Designing a minibinder against a Bola-like protein

The target is a Bola-like protein from Strongyloidea.

Target sequence: MGTYSMLSVRFRLSFLTTRFCSTKTPAELRMTQLLKDKIAGVTDVEVNDVSSGCGSMYSVFVESTSFKGLSKVAQHKMITGILKDEIKDMHGLSITTKVPK

Starting binder sequence: DYKYRYFLFKTIINETEEEEADKEAKDIAKLSKKEIEEFLYFFKIMIKKDKKKKKLIIRIYRRLIKLLKKSGKSLYLLIV

A model of the two together, with the target as the first chain:
């Protein structure tokens, strides 16, 4: 056990996340894992709640070798198909796709 | 449904180069009838609103209409 209480450590990490890394909500983590599991050849995934944690607006980034040769419609349809149930509760969604170099 | 397709439409317009327009139109033509109808509506709106991307929007739209006529899709979608 460190010299900090669990509450004190959690509070400090919340202050520091903007400088070093973001703390992800459970929904962001779950969707990130779904995309990693379902899309072949994933090299990077980032899911961000852009509604300050309200769960209503998300930004999704996926980089995958499986996107090579696909149109943007095809790439985005793959992502929205995987996140079909999650999208039902969203007010906004932004998707960005990339083919690795 | 409708919200996600609007965001997809905006992303296509923002990320597609003119030389990729035909490929995008081909894949849009493979969507369901409902999805195609929504995209046609969004194209008509955005041609008037997005002057920077107007040429790209028109090229994708014209190619999509041509593909839909070839495939025998309902001409009602093509009136406008």
């Amino acid at each position: 056990m460190g010299t900090y209480s669990m509450l004190s450590v959690r509070f400090r990490l919340s202050f520091l996340t903007t400088r070093f890394c973001s703390t992800k909500t459970p929904a962001e983590l779950r969707m990130t894992q779904l995309l990693k599991d379902k899309i072949a050849g994933v090299t990077d995934v980032e899911v961000n709640d852009v509604s300050s944690g309200c769960g209503s607006m998300y930004s999704v980034f996926v980089e995958s070798t499986s996107f090579k040769g696909l149109s943007k419609v095809a790439q985005h349809k793959m992502i929205t198909g995987i996140l079909k149930d999650e999208i039902k509760d969203m007010h906004g969604l932004s998707i960005t796709t990339k083919v690795p170099k | 449904d409708y919200k996600y397709r609007y965001f997809l439409f905006k992303t296509i317009i923002n990320e597609t180069e003119e030389e990729e327009a035909d490929k995008e139109a081909k894949d849009i033509a493979k969507l369901s009838k409902k999805e195609i109808e929504e995209f046609l509506y969004f194209f008509k709106i955005m041609i008037k609103k997005d002057k920077k991307k107007k040429k790209l929007i028109i090229r994708i739209y014209r190619r999509l209409i041509k593909l839909l006529k070839k495939s025998g899709k309902s001409l009602y979608l093509l009136i406008v």

All the structures and outcomes here are computed predictions, and none comes from an experiment.

What is your call on K23R, in the binder's second helix: keep, cut, or indifferent? Cut; predicted binding worsens. Arginine preserves the positive charge but spreads it over a larger group. Neither design can be placed reliably on the target, so contacts cannot explain the loss. The starting sequence remains the template, the best design so far and the one we mutate next.

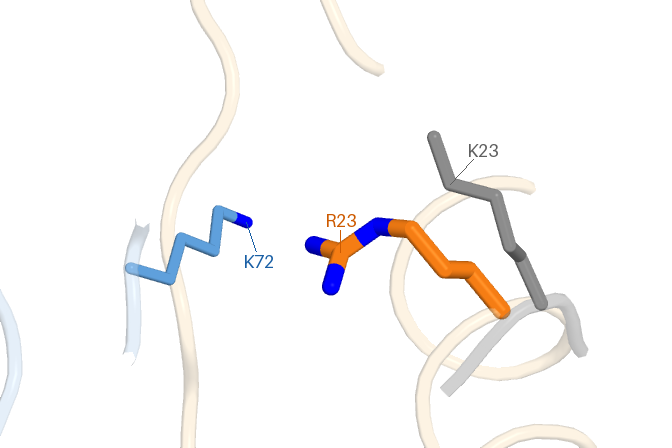
K23R near target Lys72, with the old side chain in gray, the new one in orange and target residues in blue. These views use one predicted model apiece and draw its polar contacts as dashes; the text follows the consensus of the predictions, so the two can differ.

Does the F7L variant retain, exceed, or fall short of the template's predicted binding? It retains it. An aromatic ring in the first helix gives way to a smaller hydrophobic side chain, and the binder's position stays uncertain. We do not carry the mutation forward.

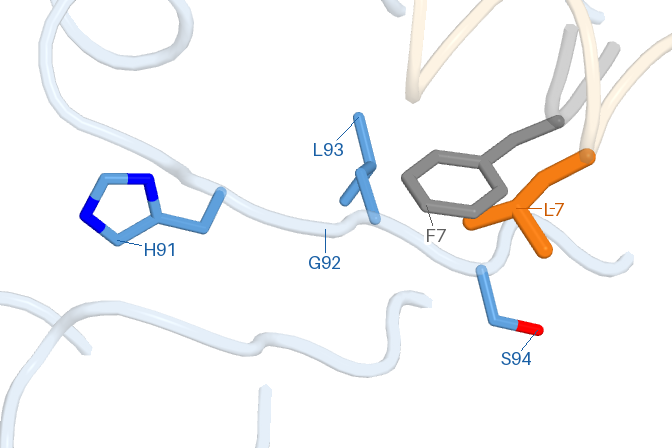
F7L with target His91, Gly92, Leu93 and Ser94.

Is E35R, in the third helix, an improvement or a regression in predicted binding? A regression. The charge flips from negative to positive, which could be unwelcome near the target's many lysines, but neither design docks clearly enough to show that. Glu35 stays.

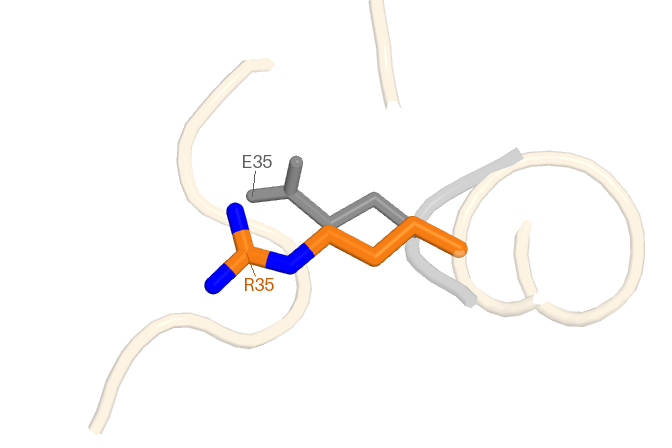
E35R, with no target residue close enough to draw.

Does predicted binding rise after L8I? No, it stays about flat. Isoleucine is the same size as leucine but branches closer to the backbone of the first helix. There is still no dependable interface to inspect, and the template keeps Leu8.

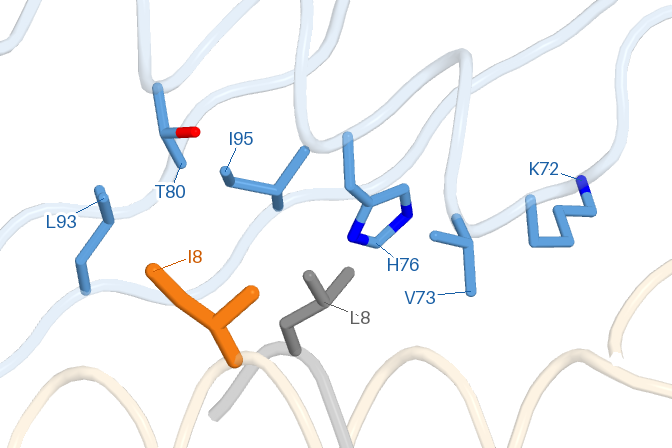
L8I with target residues including Val73, His76 and Thr80.

Which word fits the predicted binding of F7I+I12F+E15N: stronger or weaker? Weaker. This variant removes one ring from the first helix, adds another and neutralizes an acid. With the docking unresolved before and after, we cannot assign the loss to any one mutation, and all three are dropped.

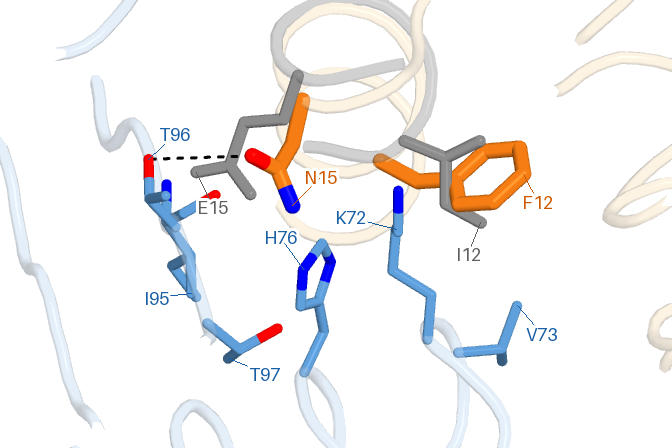
E15N and I12F with target residues including Lys72, His76 and Thr97.

Is the D27E variant expected to bind the target worse? No, better, and the binder now settles into a definite position. Glu27, in its second helix, rests against the target's Ser71 and Val73, where a loop meets a helix. Glutamate has the same charge as aspartate with one more methylene, so it may reach that surface more easily. It also favors helices more, which could steady the binder. This variant becomes the template.

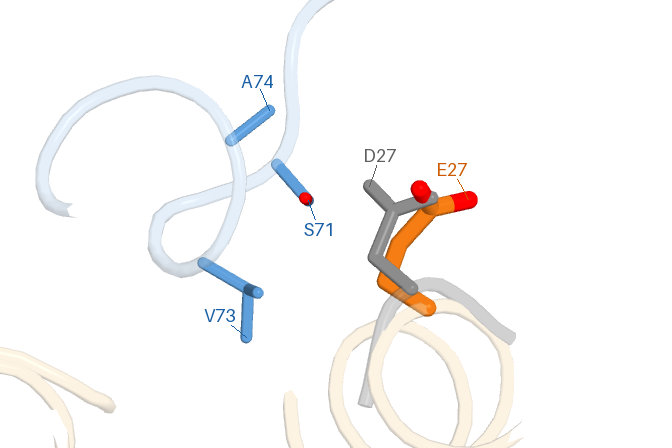
D27E with target Ser71, Val73 and Ala74.

Would you keep T11Y+I12W+E15S, cut it, or be indifferent? Cut it; predicted binding worsens sharply. All three positions lie in the binder's first helix and meet the target's His76. In the template, Thr11 hydrogen-bonds to that histidine and lies against the strand from Leu93 to Ile95, while Ile12 touches both Val73 and His76. Glu15 hydrogen-bonds to His76 and to the side chain and backbone of Thr97.

The variant has no reliable placement at all. Two large rings may crowd this patch, and serine is probably too short to replace glutamate's bonds, but we cannot separate those effects. The template stands.

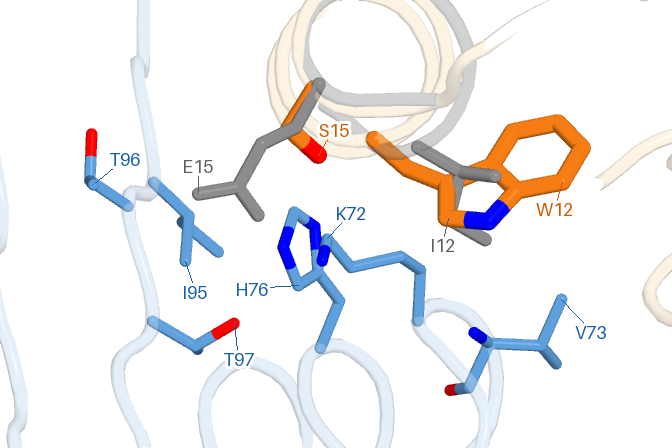
E15S and I12W with target residues including Val73, His76 and Thr97.

Will E20I match, exceed, or fall short of the template's predicted binding? It falls far short. Glu20, in the binder's second helix, only grazes the target's Lys72, yet with isoleucine there the docking becomes uncertain. Opposite charges attract without close packing, so the acid may contribute more than its light contact suggests. Glu20 is kept.

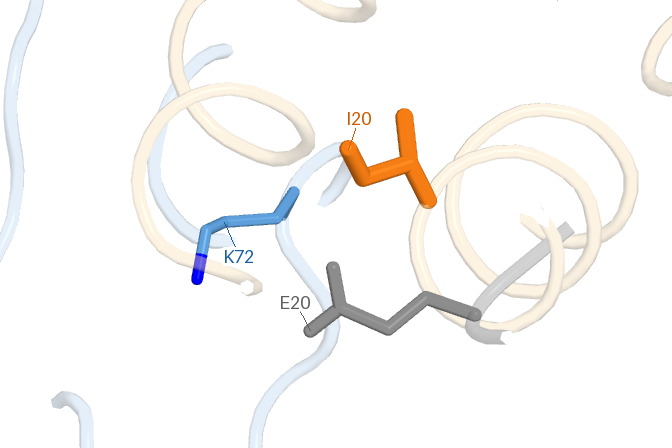
E20I with target Lys72.

Does F7L+K10L+T11S mark an improvement or a regression in predicted binding? A large regression. In the template's first helix, Phe7 covers the target's Ile87 and the stretch from Met90 to Leu93, Thr11 bonds to His76, and Lys10 has no lasting hold on the target. The variant loses its defined position, and this comparison alone cannot say which mutation is responsible. We discard the set.

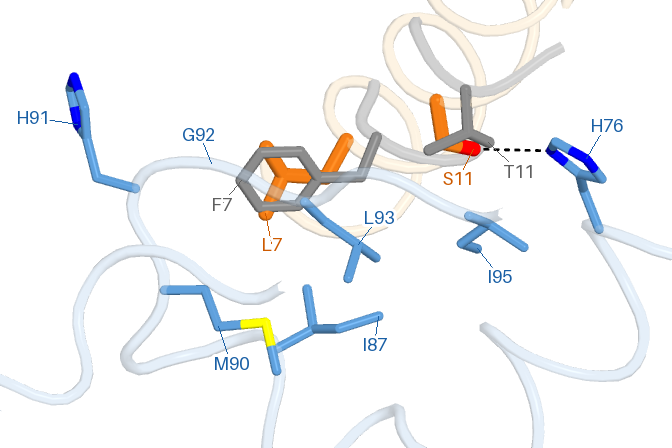
F7L and T11S with target residues including His76, Ile87, Leu93 and Ile95.

Does predicted binding rise with F7L alone, on the template that carries Glu27? Yes, it rises. Leu7 touches only the target's Gly92, a much smaller footprint than that of Phe7, but the binder's Tyr4 gains a hydrogen bond to the backbone of target Gly81. Perhaps the smaller side chain lets this end of the helix seat better. The same mutation made no difference in the starting design, possibly because there was no settled interface to refine. Leu7 joins the template.

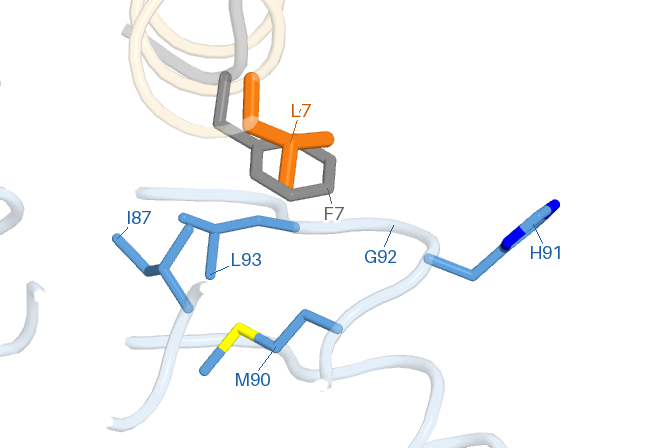
F7L with target Ile87, Met90, His91, Gly92 and Leu93.

Stronger or weaker: what is the prediction for T16N? Much weaker. Thr16, in the loop after the binder's first helix, brushes the target's Lys72, whereas asparagine makes no lasting contact. The whole binder shifts. Its Lys3, Leu7 and Thr11 find new partners, but Tyr4 loses its hydrogen bonds to target Thr80 and Gly81, and Leu7 leaves Gly92. A branched side chain at position 16 may help hold the loop, and with it the helix, in place. Thr16 stays.

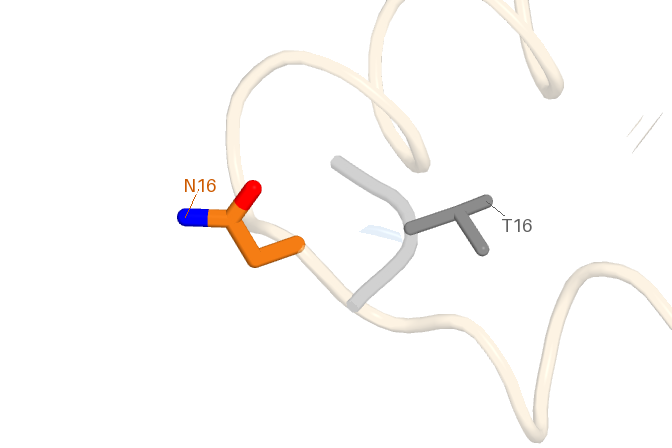
T16N, with no target residue close enough to draw.

Is T11S predicted to bind the target worse? No, better. Serine keeps the hydroxyl and gives up a methyl group. It preserves both the side-chain and backbone hydrogen bonds to the target's His76 and still touches Ile95, although it loses Leu93, and the binder's Ile12 loses a backbone bond to His76. The contacts do not explain the gain, though a smaller residue might fit more comfortably here. Ser11 enters the template.

This template differs from the F7L+K10L+T11S variant only at position 10. That points to K10L as the cause of the earlier loss, even though Lys10 had no firm contact with the target.

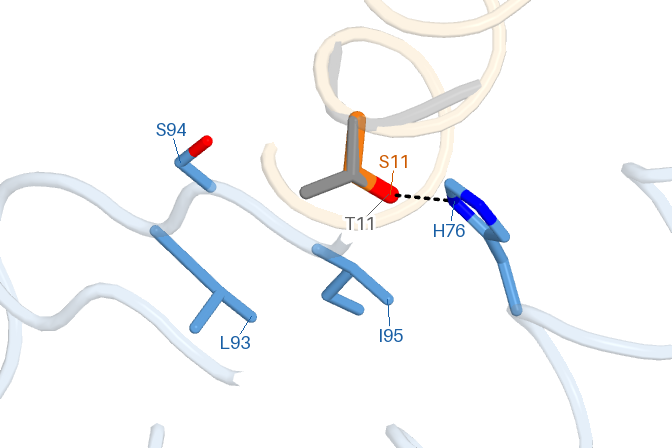
T11S with target His76, Leu93, Ser94 and Ile95.

What about Y61A: keep, cut, or indifferent? Cut; predicted binding drops steeply. Neither tyrosine nor alanine at this position in the fourth helix engages the target consistently, yet the binder's Glu27 loses its contact with target Val73. The effect looks indirect: the large ring may support the fold that presents the binding helices. We keep Tyr61.

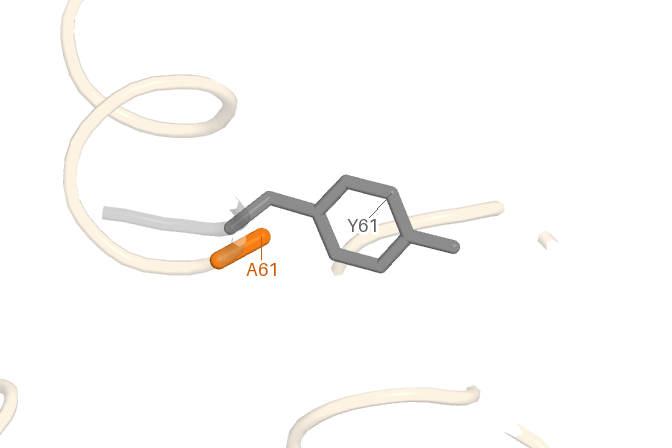
Y61A, with no target residue close enough to draw.

Does L31M retain the template's predicted binding, exceed it, or fall short? It retains it. Leu31, in the loop after the binder's second helix, leans on the target's Lys77, while the more flexible methionine makes only glancing contact with Lys77 and Val73. Either hydrophobic side chain seems adequate here, and the template is unchanged.

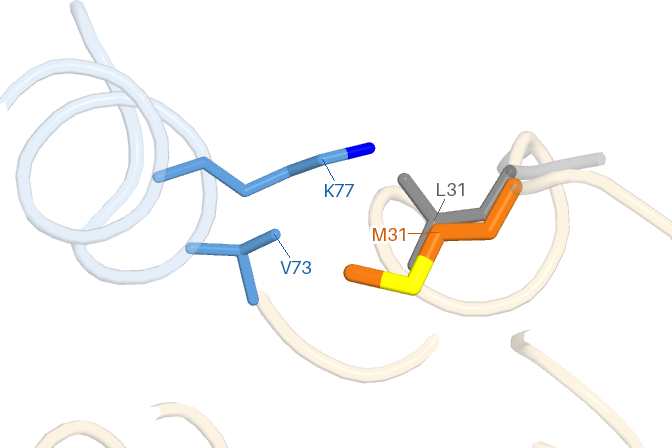
L31M with target Val73 and Lys77.

For predicted binding, is L8P an improvement or a regression? A severe regression. Leu8 sits against His76, Lys77 and Thr80 on the target's helix, and with proline the binder can no longer be placed with any certainty. Proline lacks the backbone hydrogen that a helix needs, so it probably distorts the first helix as well as removing leucine's packing. Isoleucine, which can stay in a helix, was tolerated in the starting design. Leu8 remains.

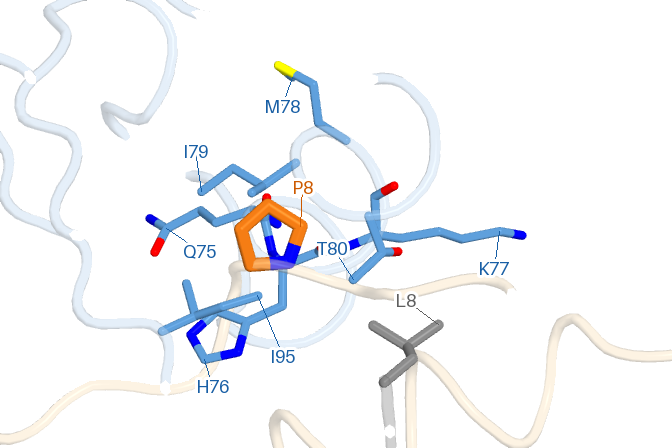
L8P with target residues including His76, Lys77 and Thr80.

Does predicted binding rise after R5N+T16V+M46Y? Yes, it rises. Position 5 in the first helix and position 46 in the third have no persistent target contacts before or after. Val16, however, sits against the target's Lys72, which threonine only brushed. Valine keeps threonine's branched shape, as asparagine did not, and its extra methyl could suit the hydrocarbon stem of the lysine. That is plausible, but the mutations came together and none can take the credit alone. All three are adopted.

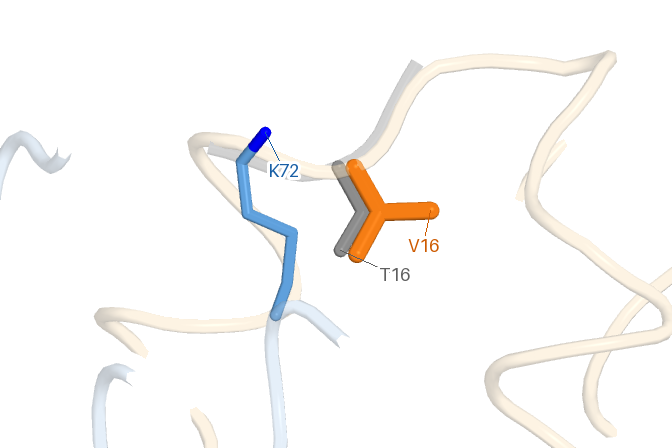
T16V with target Lys72.

This variant is the best overall. It carries R5N+F7L+T11S+T16V+D27E+M46Y, and is predicted to bind far better than the starting design, through a well-defined interface.

Final binder sequence: DYKYNYLLFKSIINEVEEEEADKEAKEIAKLSKKEIEEFLYFFKIYIKKDKKKKKLIIRIYRRLIKLLKKSGKSLYLLIV

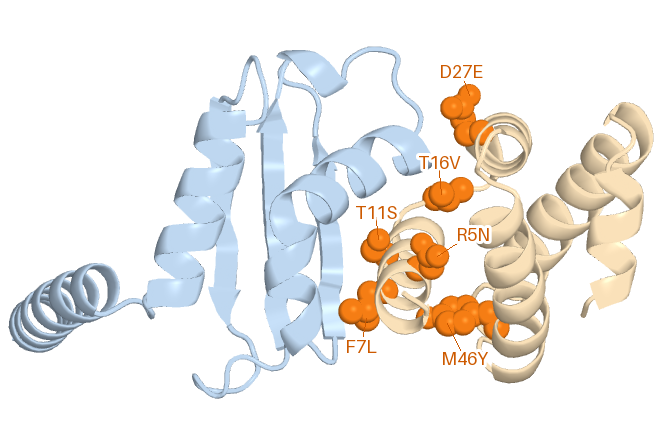
The final complex, with the target in pale blue, the binder in pale orange and side chains that differ from the start as orange spheres.

So what does this target want from a binder? The predictions favor a helix laid along the target's helical surface around His76 and the neighboring strand. At one end, binder Lys3 hydrogen-bonds to the backbone of target Lys88 and Met90, and Tyr4 bonds to Thr80 and Gly81 while lying against Lys84 and Ile87. Medium-sized hydrophobic side chains follow, with Leu7 on Gly92 and Leu93, Leu8 on His76, Lys77 and Thr80, and Ile12 on Val73 and His76. Position 11 does best with a small hydroxyl for His76, and a glutamate at 15 reaches both His76 and Thr97.

The predictions also favor acids facing the target's lysines: binder Glu20 forms a salt bridge with Lys72, and Glu35 with Lys77. Around the target's Ser71, Lys72 and Val73, the binder supplies a branched Val16, Lys23, a Glu24 that bonds to the target backbone, Ile28, and glutamate in preference to aspartate at 27.

The changes to avoid, by these predictions, are proline in the first helix, loss of the acid at 20 or 35, asparagine at 16, arginine at 23, and bulky rings at 11 and 12 combined with a shortened residue 15. Lys10 and Tyr61 are worth preserving too, even though neither grips the target directly.